# Tracing substitutions in a minibinder against a CS domain

The surface this binder covers centres on an exposed β-strand of its target, a CS domain-containing protein from Bilateria. Acidic side chains lie at both ends of that strand, with hydrophobic ones along and beside it. The 74-residue minibinder lays its first strand against this edge and its second helix across the neighbouring sheet.

Target sequence: YIMSSNFDEKSGTVDCKTVWGLWYQTAEEIVVEVQVPEGTRGKEVSVKISHNHVSCKLKDKVYFDGDLFEFVDTEESVWSLEDRKLVRILLAKAKKTNGTCWKSLFLDGSCAPDEWTFDQMQRKFTLEKYQVQNPGFDFSSASISGNYENGG

Starting binder: QEELEDFEDLLEEIYAGGIEVFNLQWGGKQVVISPEKKGFKLEGYSEEDRIEYKQFLKAYRLLKRLIRRRKRRQ

Predicted starting complex, target first:
């Protein structure tokens, strides 16, 4: 990471490692990283995101295809193929202010962190959740720009 | 205005990183941004689809999150 300042940036994420890569979370997002063969093209990768489901496939290989632990906002979710070897999926948690720290990526418990990792995730989530509830704040700017009906 | 300058910087980072972005909502449509030799390819967007300021801000925010997550991996 390039930004080394700000609070505790270099300890940044608490990763849950999986056989295909890793995932981690913030108060607002789930980030999933999938290692794919070097030289993979984006059109060869199939990522499907719905409010309660995500899949990632490459040709005949299924990395995952399951129901998410909680709901996500598909319009606020995005994915990318980076450096021809990394699929990154950003899933926007549907509940920004009252959401939970996900105990698992999938509803059936697959790809769940071990106890220590989840405890670390929970600690980071609690700090970030407080900041989201008391923002100074990118969401406030976006919401204001999208709707001024109350003011006019 | 400040957002427009920051948006250009985000696009430069996407270009430099060889990043393909998928499932981006832009102008009410799903858009794919792909780097090419001469810039970017925007699929799902046409010249007749004007981008309103609020739609620009939404795309800007999504790209900013994507780039910020990438930098945290460095």
């Amino acid at each position: 990471y390039i930004m080394s300042s700000n609070f505790d940036e270099k300890s940044g994420t608490v990763d849950c490692k999986t056989v295909w890569g890793l995932w981690y979370q913030t108060a607002e997002e789930i980030v999933v990283e999938v290692q794919v063969p070097e030289g993979t093209r984006g059109k060869e990768v199939s990522v499907k995101i719905s409010h309660n489901h995500v899949s990632c496939k490459l040709k005949d290989k299924v990395y995952f295809d399951g129901d998410l632990f909680e709901f996500v906002d598909t319009e606020e979710s995005v994915w990318s193929l980076e450096d021809r070897k990394l699929v990154r999926i950003l899933l926007a948690k549907a509940k920004k202010t009252n959401g939970t720290c996900w105990k698992s990526l999938f509803l059936d418990g697959s790809c769940a962190p071990d106890e220590w990792t989840f405890d670390q995730m929970q600690r980071k989530f609690t700090l970030e959740k407080y900041q989201v509830q008391n923002p100074g704040f990118d969401f406030s700017s976006a919401s204001i720009s999208g709707n001024y009906e109350n003011g006019g | 205005q400040e957002e427009l300058e920051d948006f250009e910087d985000l696009l430069e980072e996407i270009y430099a990183g060889g990043i393909e972005v998928f499932n981006l909502q832009w102008g009410g449509k799903q858009v794919v941004i792909s780097p090419e030799k001469k810039g970017f390819k925007l699929e799902g967007y046409s010249e007749e689809d004007r981008i309103e300021y609020k739609q620009f801000l939404k795309a800007y925010r999504l790209l900013k999150r994507l780039i910020r997550r990438r930098k945290r991996r460095q």

All structures and binding outcomes here are computer predictions rather than measurements. Substitutions always refer to the binder, and each variant is built on and compared with the incumbent, the best design so far.

## 1. Ile19Val/Leu66Ala

In the Ile19Val/Leu66Ala variant, the predicted interaction with the target is weakened. In the incumbent, loop residue Ile19 rests against target Glu82, and Leu66, on the second helix, against target Ser80 and Leu90. Both substitutions remove hydrophobic bulk, which may loosen the fit, but the variant has no reliable placement to check this against.

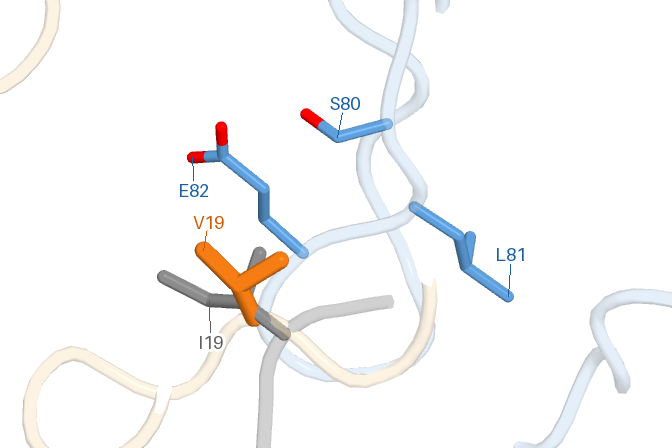
Ile19Val near target Ser80, Leu81 and Glu82, with the old side chain gray, the new one orange and target residues blue, as in all close-ups. Dashes in these pictures mark polar contacts in a single prediction; the discussion ignores those that don't recur across predictions.

## 2. Lys58Arg/Arg70Tyr

Predicted affinity following Lys58Arg/Arg70Tyr turns out about unchanged. On the helix, Arg58 keeps the salt bridge to target Glu75 and adds a hydrogen bond to its backbone, but loses the bridge to Glu76. Tyr70 trades salt bridges with target Glu82 and Asp83 for packing against both and a hydrogen bond to Asp83. It also removes a positive charge near target Arg88, so gains and losses may cancel.

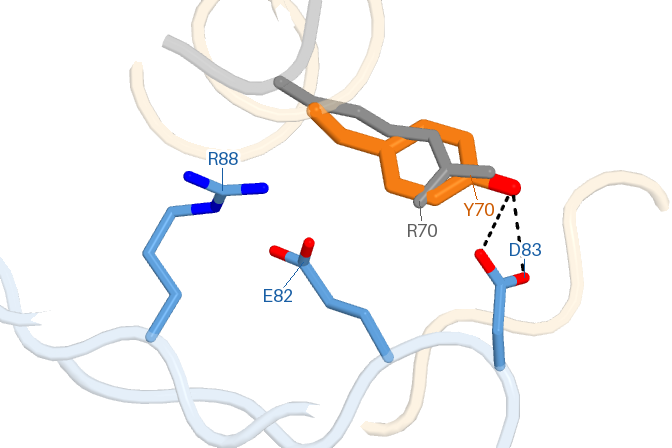
Arg70Tyr beside target Glu82, Asp83 and Arg88.

## 3. Leu66Lys/Arg73His

Carrying Leu66Lys/Arg73His, the binder is expected to underperform the incumbent. Lysine puts a charge where leucine meets target Leu90, while the shorter, mostly neutral histidine is a poor stand-in for an arginine bridging target Asp15 and Glu33. Either could be costly, and the variant's position on the target is uncertain.

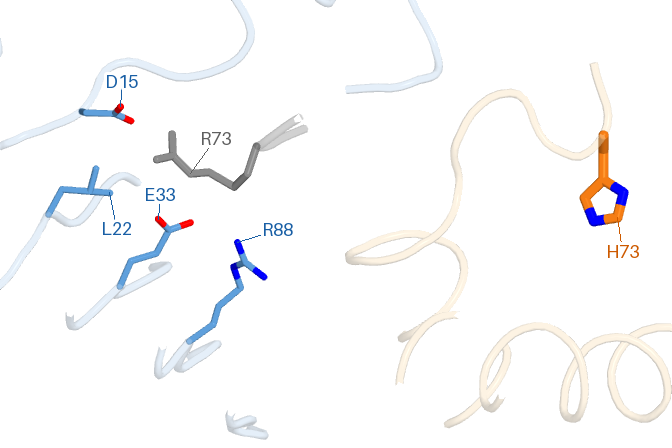
Arg73His, with the variant overlaid on the earlier design's pose, near target Asp15, Leu22, Glu33 and Arg88.

## 4. Glu20Asp/Gln25Ile

With Glu20Asp/Gln25Ile applied, modelled binding is roughly maintained. Both sites are on the first strand, where Glu20 hydrogen-bonds to the backbone of target Gly42 and pairs with Leu81, and Gln25 leans on target Glu75. Neither original side chain looks essential, though the new contacts cannot be established.

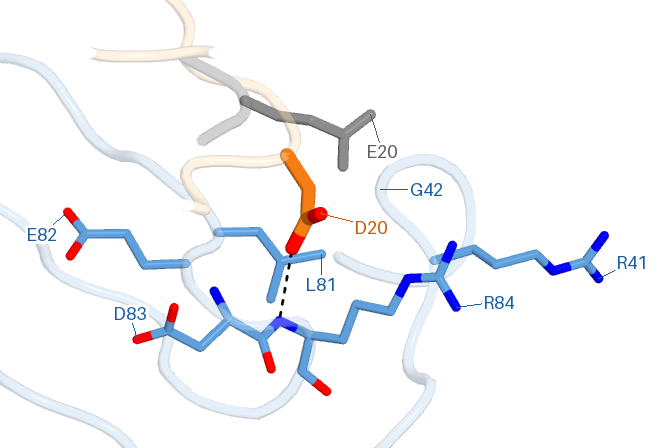
Glu20Asp among target Arg41, Gly42 and Leu81 through Arg84.

## 5. Glu20Phe

Variant Glu20Phe is predicted to preserve affinity. The hydrogen bonds to target Gly42 and Leu81 give way to packing against Ser80 and Glu82. Binder Leu66 also picks up target Val78, and binder Arg73 reaches target Tyr24. The added packing plausibly offsets the lost bonds, and the incumbent stays.

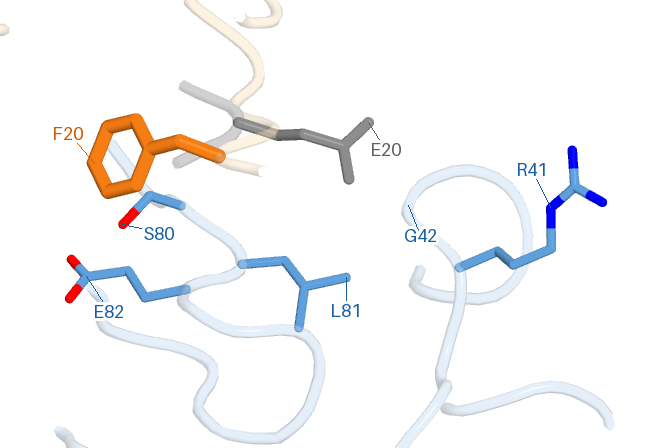
Glu20Phe with target Arg41, Gly42, Ser80, Leu81 and Glu82.

## 6. Phe22Leu

Set against the incumbent, Phe22Leu is computed to bind more weakly. In the incumbent's strand, Phe22 lies against target Gly42 and Trp79 and pairs with the Trp79 backbone. Leucine may cover that spot less well than a flat aromatic ring, although no dependable pose confirms it.

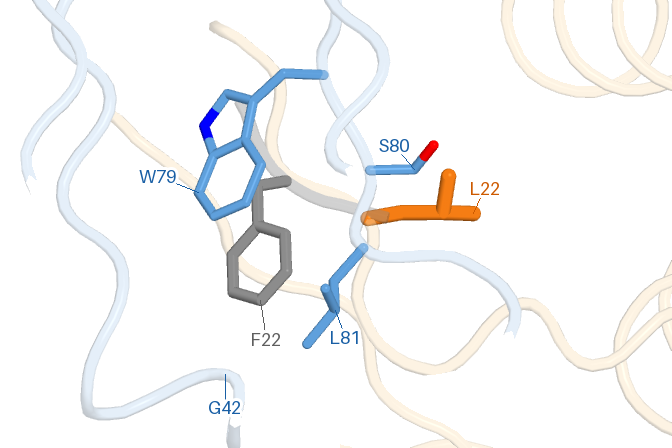
Phe22Leu next to target Gly42, Trp79, Ser80 and Leu81.

## 7. Glu20Val/Arg70Ser

In the Glu20Val/Arg70Ser variant, the predicted interaction is about preserved. Valine has no side-chain group to bond with target Gly42, and serine cannot form arginine's salt bridges to target Glu82 and Asp83. The docking is uncertain, but the result fits the tolerance already seen at both positions.

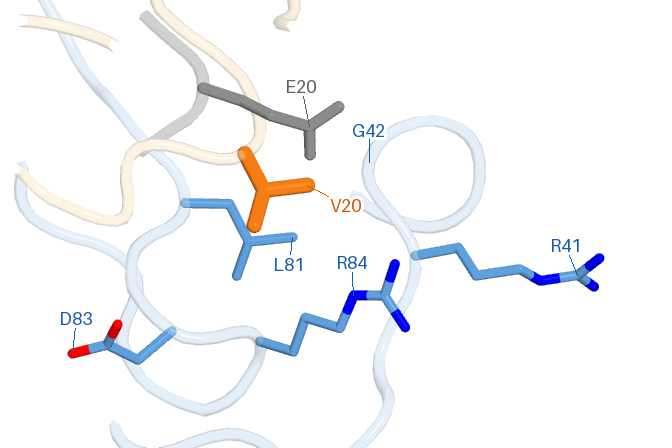
Glu20Val near target Arg41, Gly42, Leu81, Asp83 and Arg84.

## 8. Arg65Glu

Affinity following Arg65Glu is predicted to be lower. Arg65 extends from the helix to form a salt bridge with target Glu29, and target Glu76 is nearby. Reversing the charge probably turns attraction into repulsion, though the variant cannot be placed with confidence.

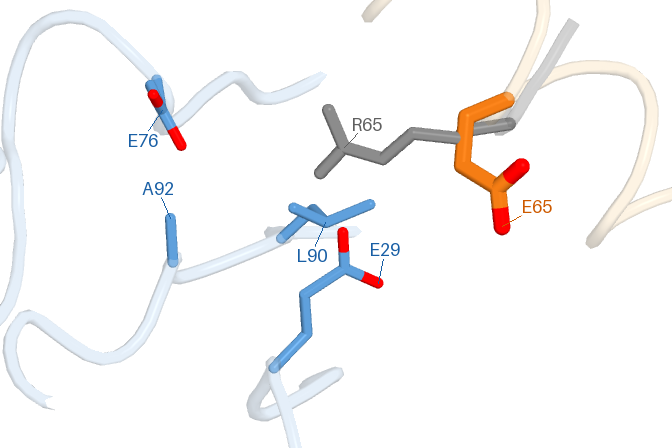
Arg65Glu with target Glu29, Glu76, Leu90 and Ala92.

## 9. Arg72Leu

The binder carrying Arg72Leu outperforms the incumbent in predicted binding and replaces it. Arg72, near the end of the helix, has no consistent target contact, and Leu72 only grazes target Ser11. The larger change is next door, where binder Arg73 gains a salt bridge to target Asp8, a hydrogen bond to Ser11 and packing with Tyr24. The benefit seems indirect: removing an adjacent positive charge may let Arg73 settle in.

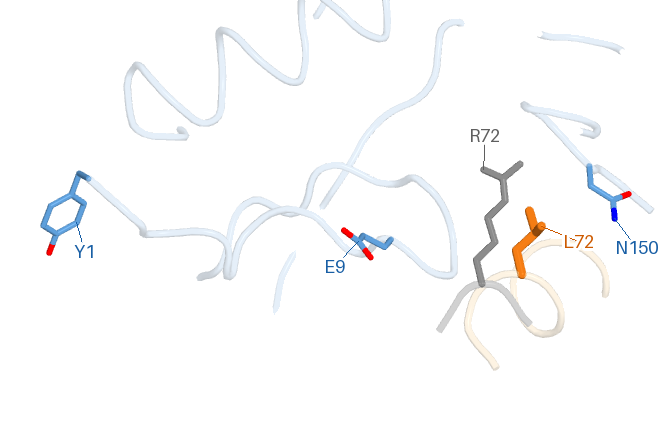
Arg72Leu with target Tyr1, Glu9 and Asn150.

## 10. Glu20Thr/Arg65Ile

With Glu20Thr/Arg65Ile applied, predicted binding is sharply reduced, and the pose is unresolved. Threonine shortens the side chain that bonds to target Gly42. Isoleucine can reproduce neither the salt bridge from Arg65 to target Glu29 nor its hydrogen bond to the Glu76 backbone. Given the earlier tolerance at position 20, position 65 is the likelier cause, though this pair does not separate them.

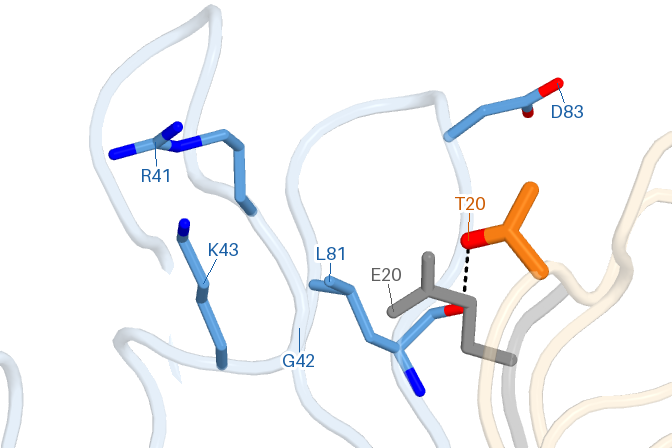
Glu20Thr near target Arg41, Gly42, Lys43, Leu81 and Asp83.

## 11. Asn23Thr/Gln74Trp

Variant Asn23Thr/Gln74Trp is modelled as strongly affinity-lowering. In the incumbent, strand residue Asn23 sits against target Trp79, and the backbone of terminal Gln74 hydrogen-bonds to target Lys10. A β-branched threonine might crowd the strand, or a bulky tryptophan might disturb the terminus. Without a trustworthy pose, the cause stays open.

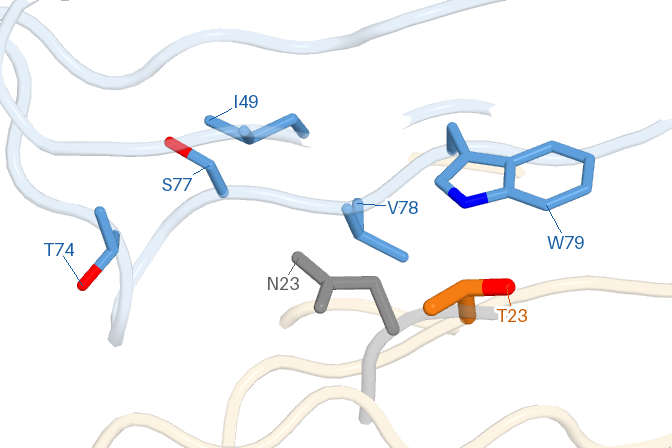
Asn23Thr with target Ile49, Thr74, Ser77, Val78 and Trp79.

## 12. Arg65Tyr

Against the incumbent, Arg65Tyr is expected to bind far more weakly. Tyrosine can donate a hydrogen bond, but offers no positive charge to target Glu29, and the variant has no well-defined placement. Acidic, aliphatic and aromatic replacements have now all accompanied predicted losses, suggesting that this site wants arginine's charge and reach.

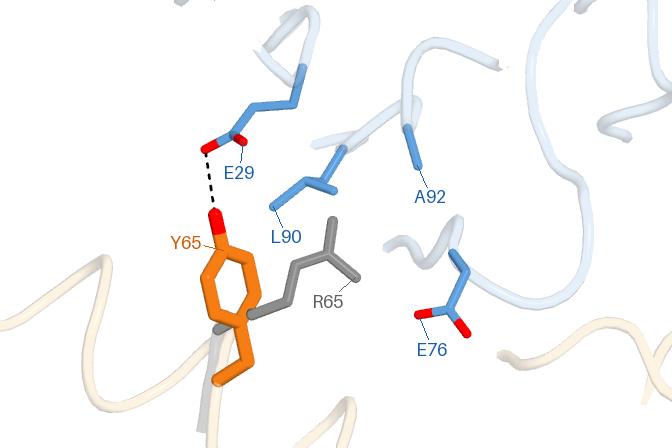
Arg65Tyr beside target Glu29, Glu76, Leu90 and Ala92.

## 13. Asn23Gly/Leu62Met

In the Asn23Gly/Leu62Met variant, the predicted interaction is greatly strengthened, making it the new incumbent. On the helix, Met62 keeps leucine's contact with target Glu76 and adds Val78.

The strand, meanwhile, rearranges. Gly23 takes over backbone pairing with target Trp79 from binder Phe22, which also leaves target Gly42. Binder Val21 now lies against Gly42 and Trp79, binder Gly18 pairs with the backbone of target Asp83, and binder Glu20 loses its bond to Gly42. Glycine's flexibility and lack of a side chain may permit this new alignment, although both substitutions arrive together.

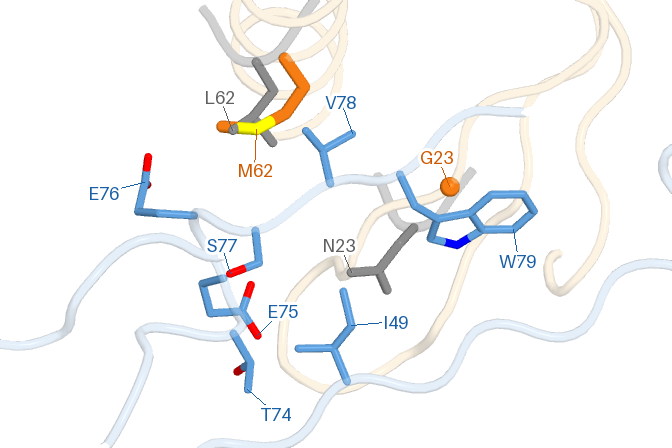
Leu62Met and Asn23Gly with target Ile49 and Thr74 through Trp79.

## 14. Phe22Leu/Arg70Lys

Computed affinity following Phe22Leu/Arg70Lys comes out about the same, so neither is kept. Phe22 now rests on target Ser80, and leucine contacts Val78 instead. Lys70 retains the salt bridge to target Asp83 and packing with Glu82, but loses the Glu82 bridge, while binder Leu66 gains contact with target Arg88. The ring at position 22 may matter less now that Val21 covers its former site.

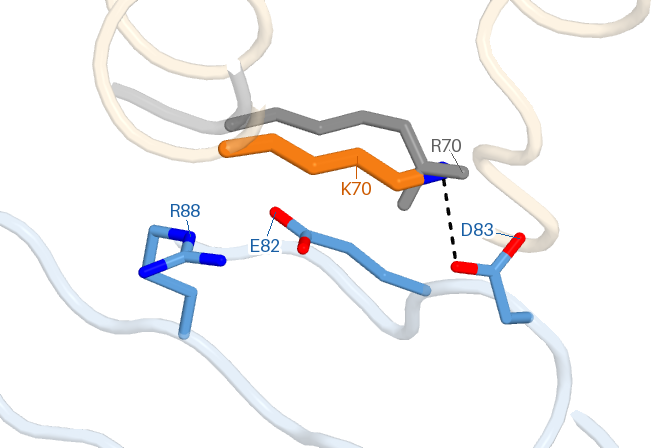
Arg70Lys near target Glu82, Asp83 and Arg88.

## 15. Glu20Asp/Met62Leu

This binder, carrying Glu20Asp/Met62Leu, is predicted to outperform the incumbent, and both substitutions carry forward. Glu20 pairs with the backbone of target Leu81 and lies against Arg84. Asp20 keeps both contacts and adds packing with Leu81, a salt bridge to Arg84, and hydrogen bonds to the Asp83 and Arg84 backbone. The shorter carboxylate appears to suit this loop in the new alignment. Leu62 touches target Glu76 and Val78 just as methionine does, and the pair alone cannot apportion the gain.

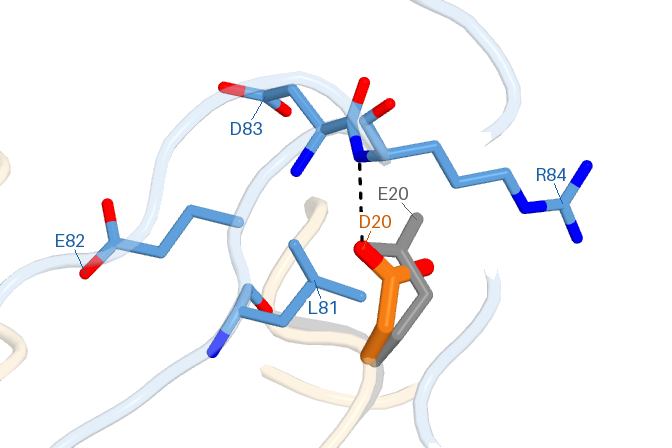
Glu20Asp against target Leu81, Glu82, Asp83 and Arg84.

## 16. Leu62Met

With Leu62Met applied alone, modelled binding is reduced. Both side chains meet target Glu76 and Val78, and binder Gln25 even gains target Thr74 and Glu75, so the contacts do not explain the drop. The comparison does show leucine is preferred in this background, which points to Gly23 as the likelier source of the gain in variant 13.

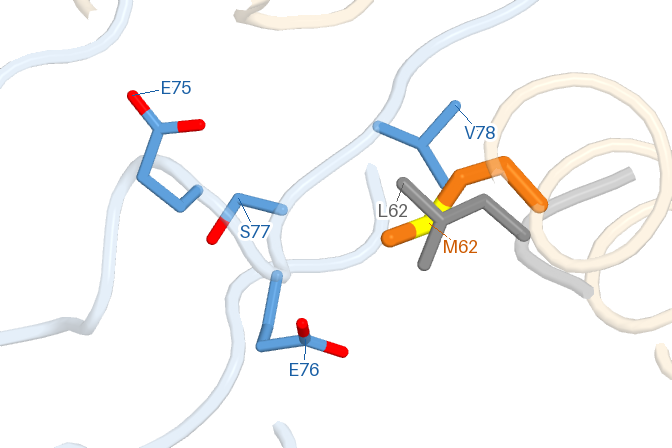
Leu62Met beside target Glu75, Glu76, Ser77 and Val78.

## 17. Gly18Gln/Val21Lys

Variant Gly18Gln/Val21Lys is predicted to lower affinity substantially. In the loop, Gln18 keeps the backbone bond to target Asp83. Lys21 still pairs with target Leu81 and meets Gly42 and Trp79, adding a hydrogen bond to the Gly42 backbone.

Some packing is gained elsewhere, but binder Asp20 and Arg65 lose their bonds to the backbones of target Asp83 and Glu76, respectively, and binder Arg69 leaves target Leu90. A charge beside Trp79, or a loop stiffened by losing glycine, could be unsettling the interface.

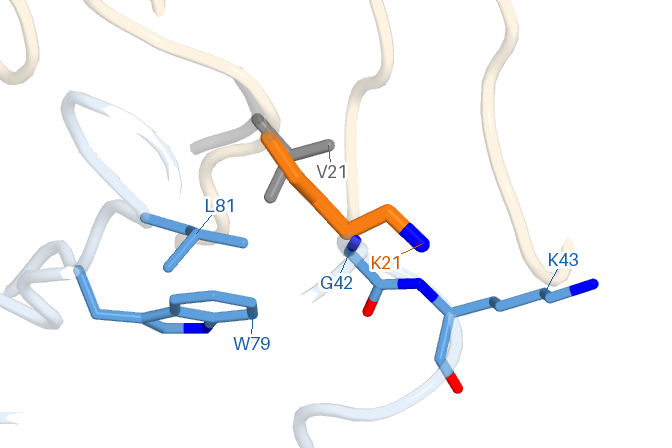
Val21Lys with target Gly42, Lys43, Trp79 and Leu81.

## 18. Arg61Asn/Leu62Phe

Compared with the incumbent, Arg61Asn/Leu62Phe is computed to bind more weakly. Asn61 gives up arginine's salt bridge to target Glu76 and finds no lasting partner. Phe62 adds target Ser77 to the Glu76 and Val78 contacts, while binder Lys58 stops packing against target Glu75 and binder Gln25 gains target Thr74. The missing charge, the larger ring or both could be responsible.

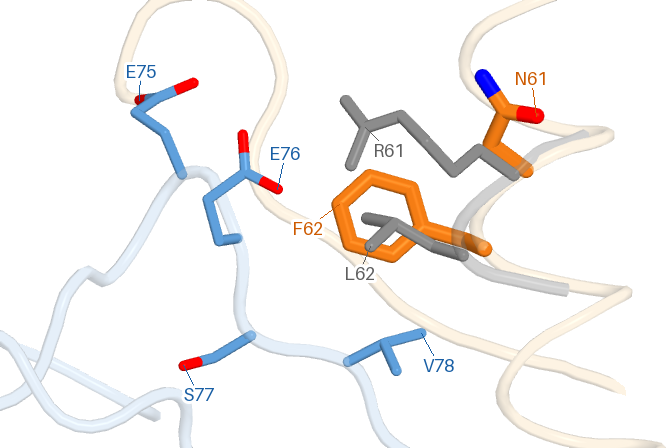
Leu62Phe and Arg61Asn near target Glu75, Glu76, Ser77 and Val78.

## What this target wants from a binder

The best design overall is variant 15, which differs from the start by Glu20Asp/Asn23Gly/Arg72Leu. It is predicted to bind far better than the starting design, with a confidently modelled interface.

Final binder: QEELEDFEDLLEEIYAGGIDVFGLQWGGKQVVISPEKKGFKLEGYSEEDRIEYKQFLKAYRLLKRLIRRRKLRQ

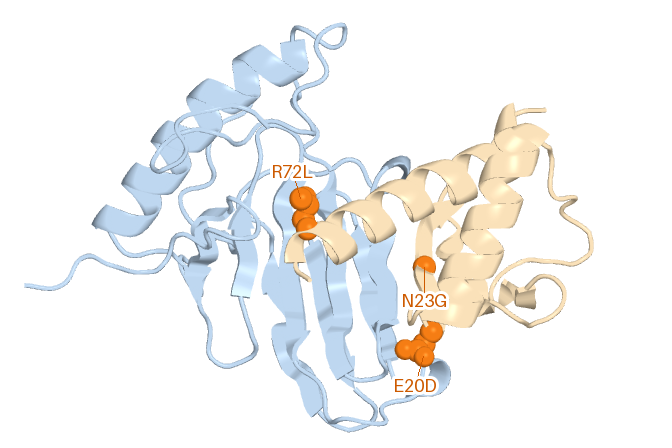
The whole final complex, with the target pale blue, the binder pale orange and side chains that differ from the start as orange spheres.

The predictions favor a binder strand that pairs closely with the target's edge: Gly23 with target Trp79, Asp20 and Val21 with Leu81, and Gly18 with Asp83. In this alignment, a short acid at position 20 suits target Arg84 and its loop, and a compact hydrophobe at 21 suits Gly42 and Trp79.

On the helix, they favor leucines at 62 and 66 over the patch around target Val78 and Leu90, flanked by long, positive side chains. Arg65 has the strongest support and joins binder Arg69 at target Glu29. Binder Lys58 and Arg61 meet target Glu75 and Glu76, and binder Arg73 reaches target Asp8, Asp15 and Glu33. Positive charge is not needed everywhere: position 70 tolerates several replacements in paired variants, and leucine does better than arginine at 72.

The clearest things to avoid are replacing Arg65 and putting methionine at 62. On evidence from paired substitutions only, the predictions also disfavor shrinking or charging Leu66, charging Val21, altering Gly18, and removing the arginines at 61 or 73.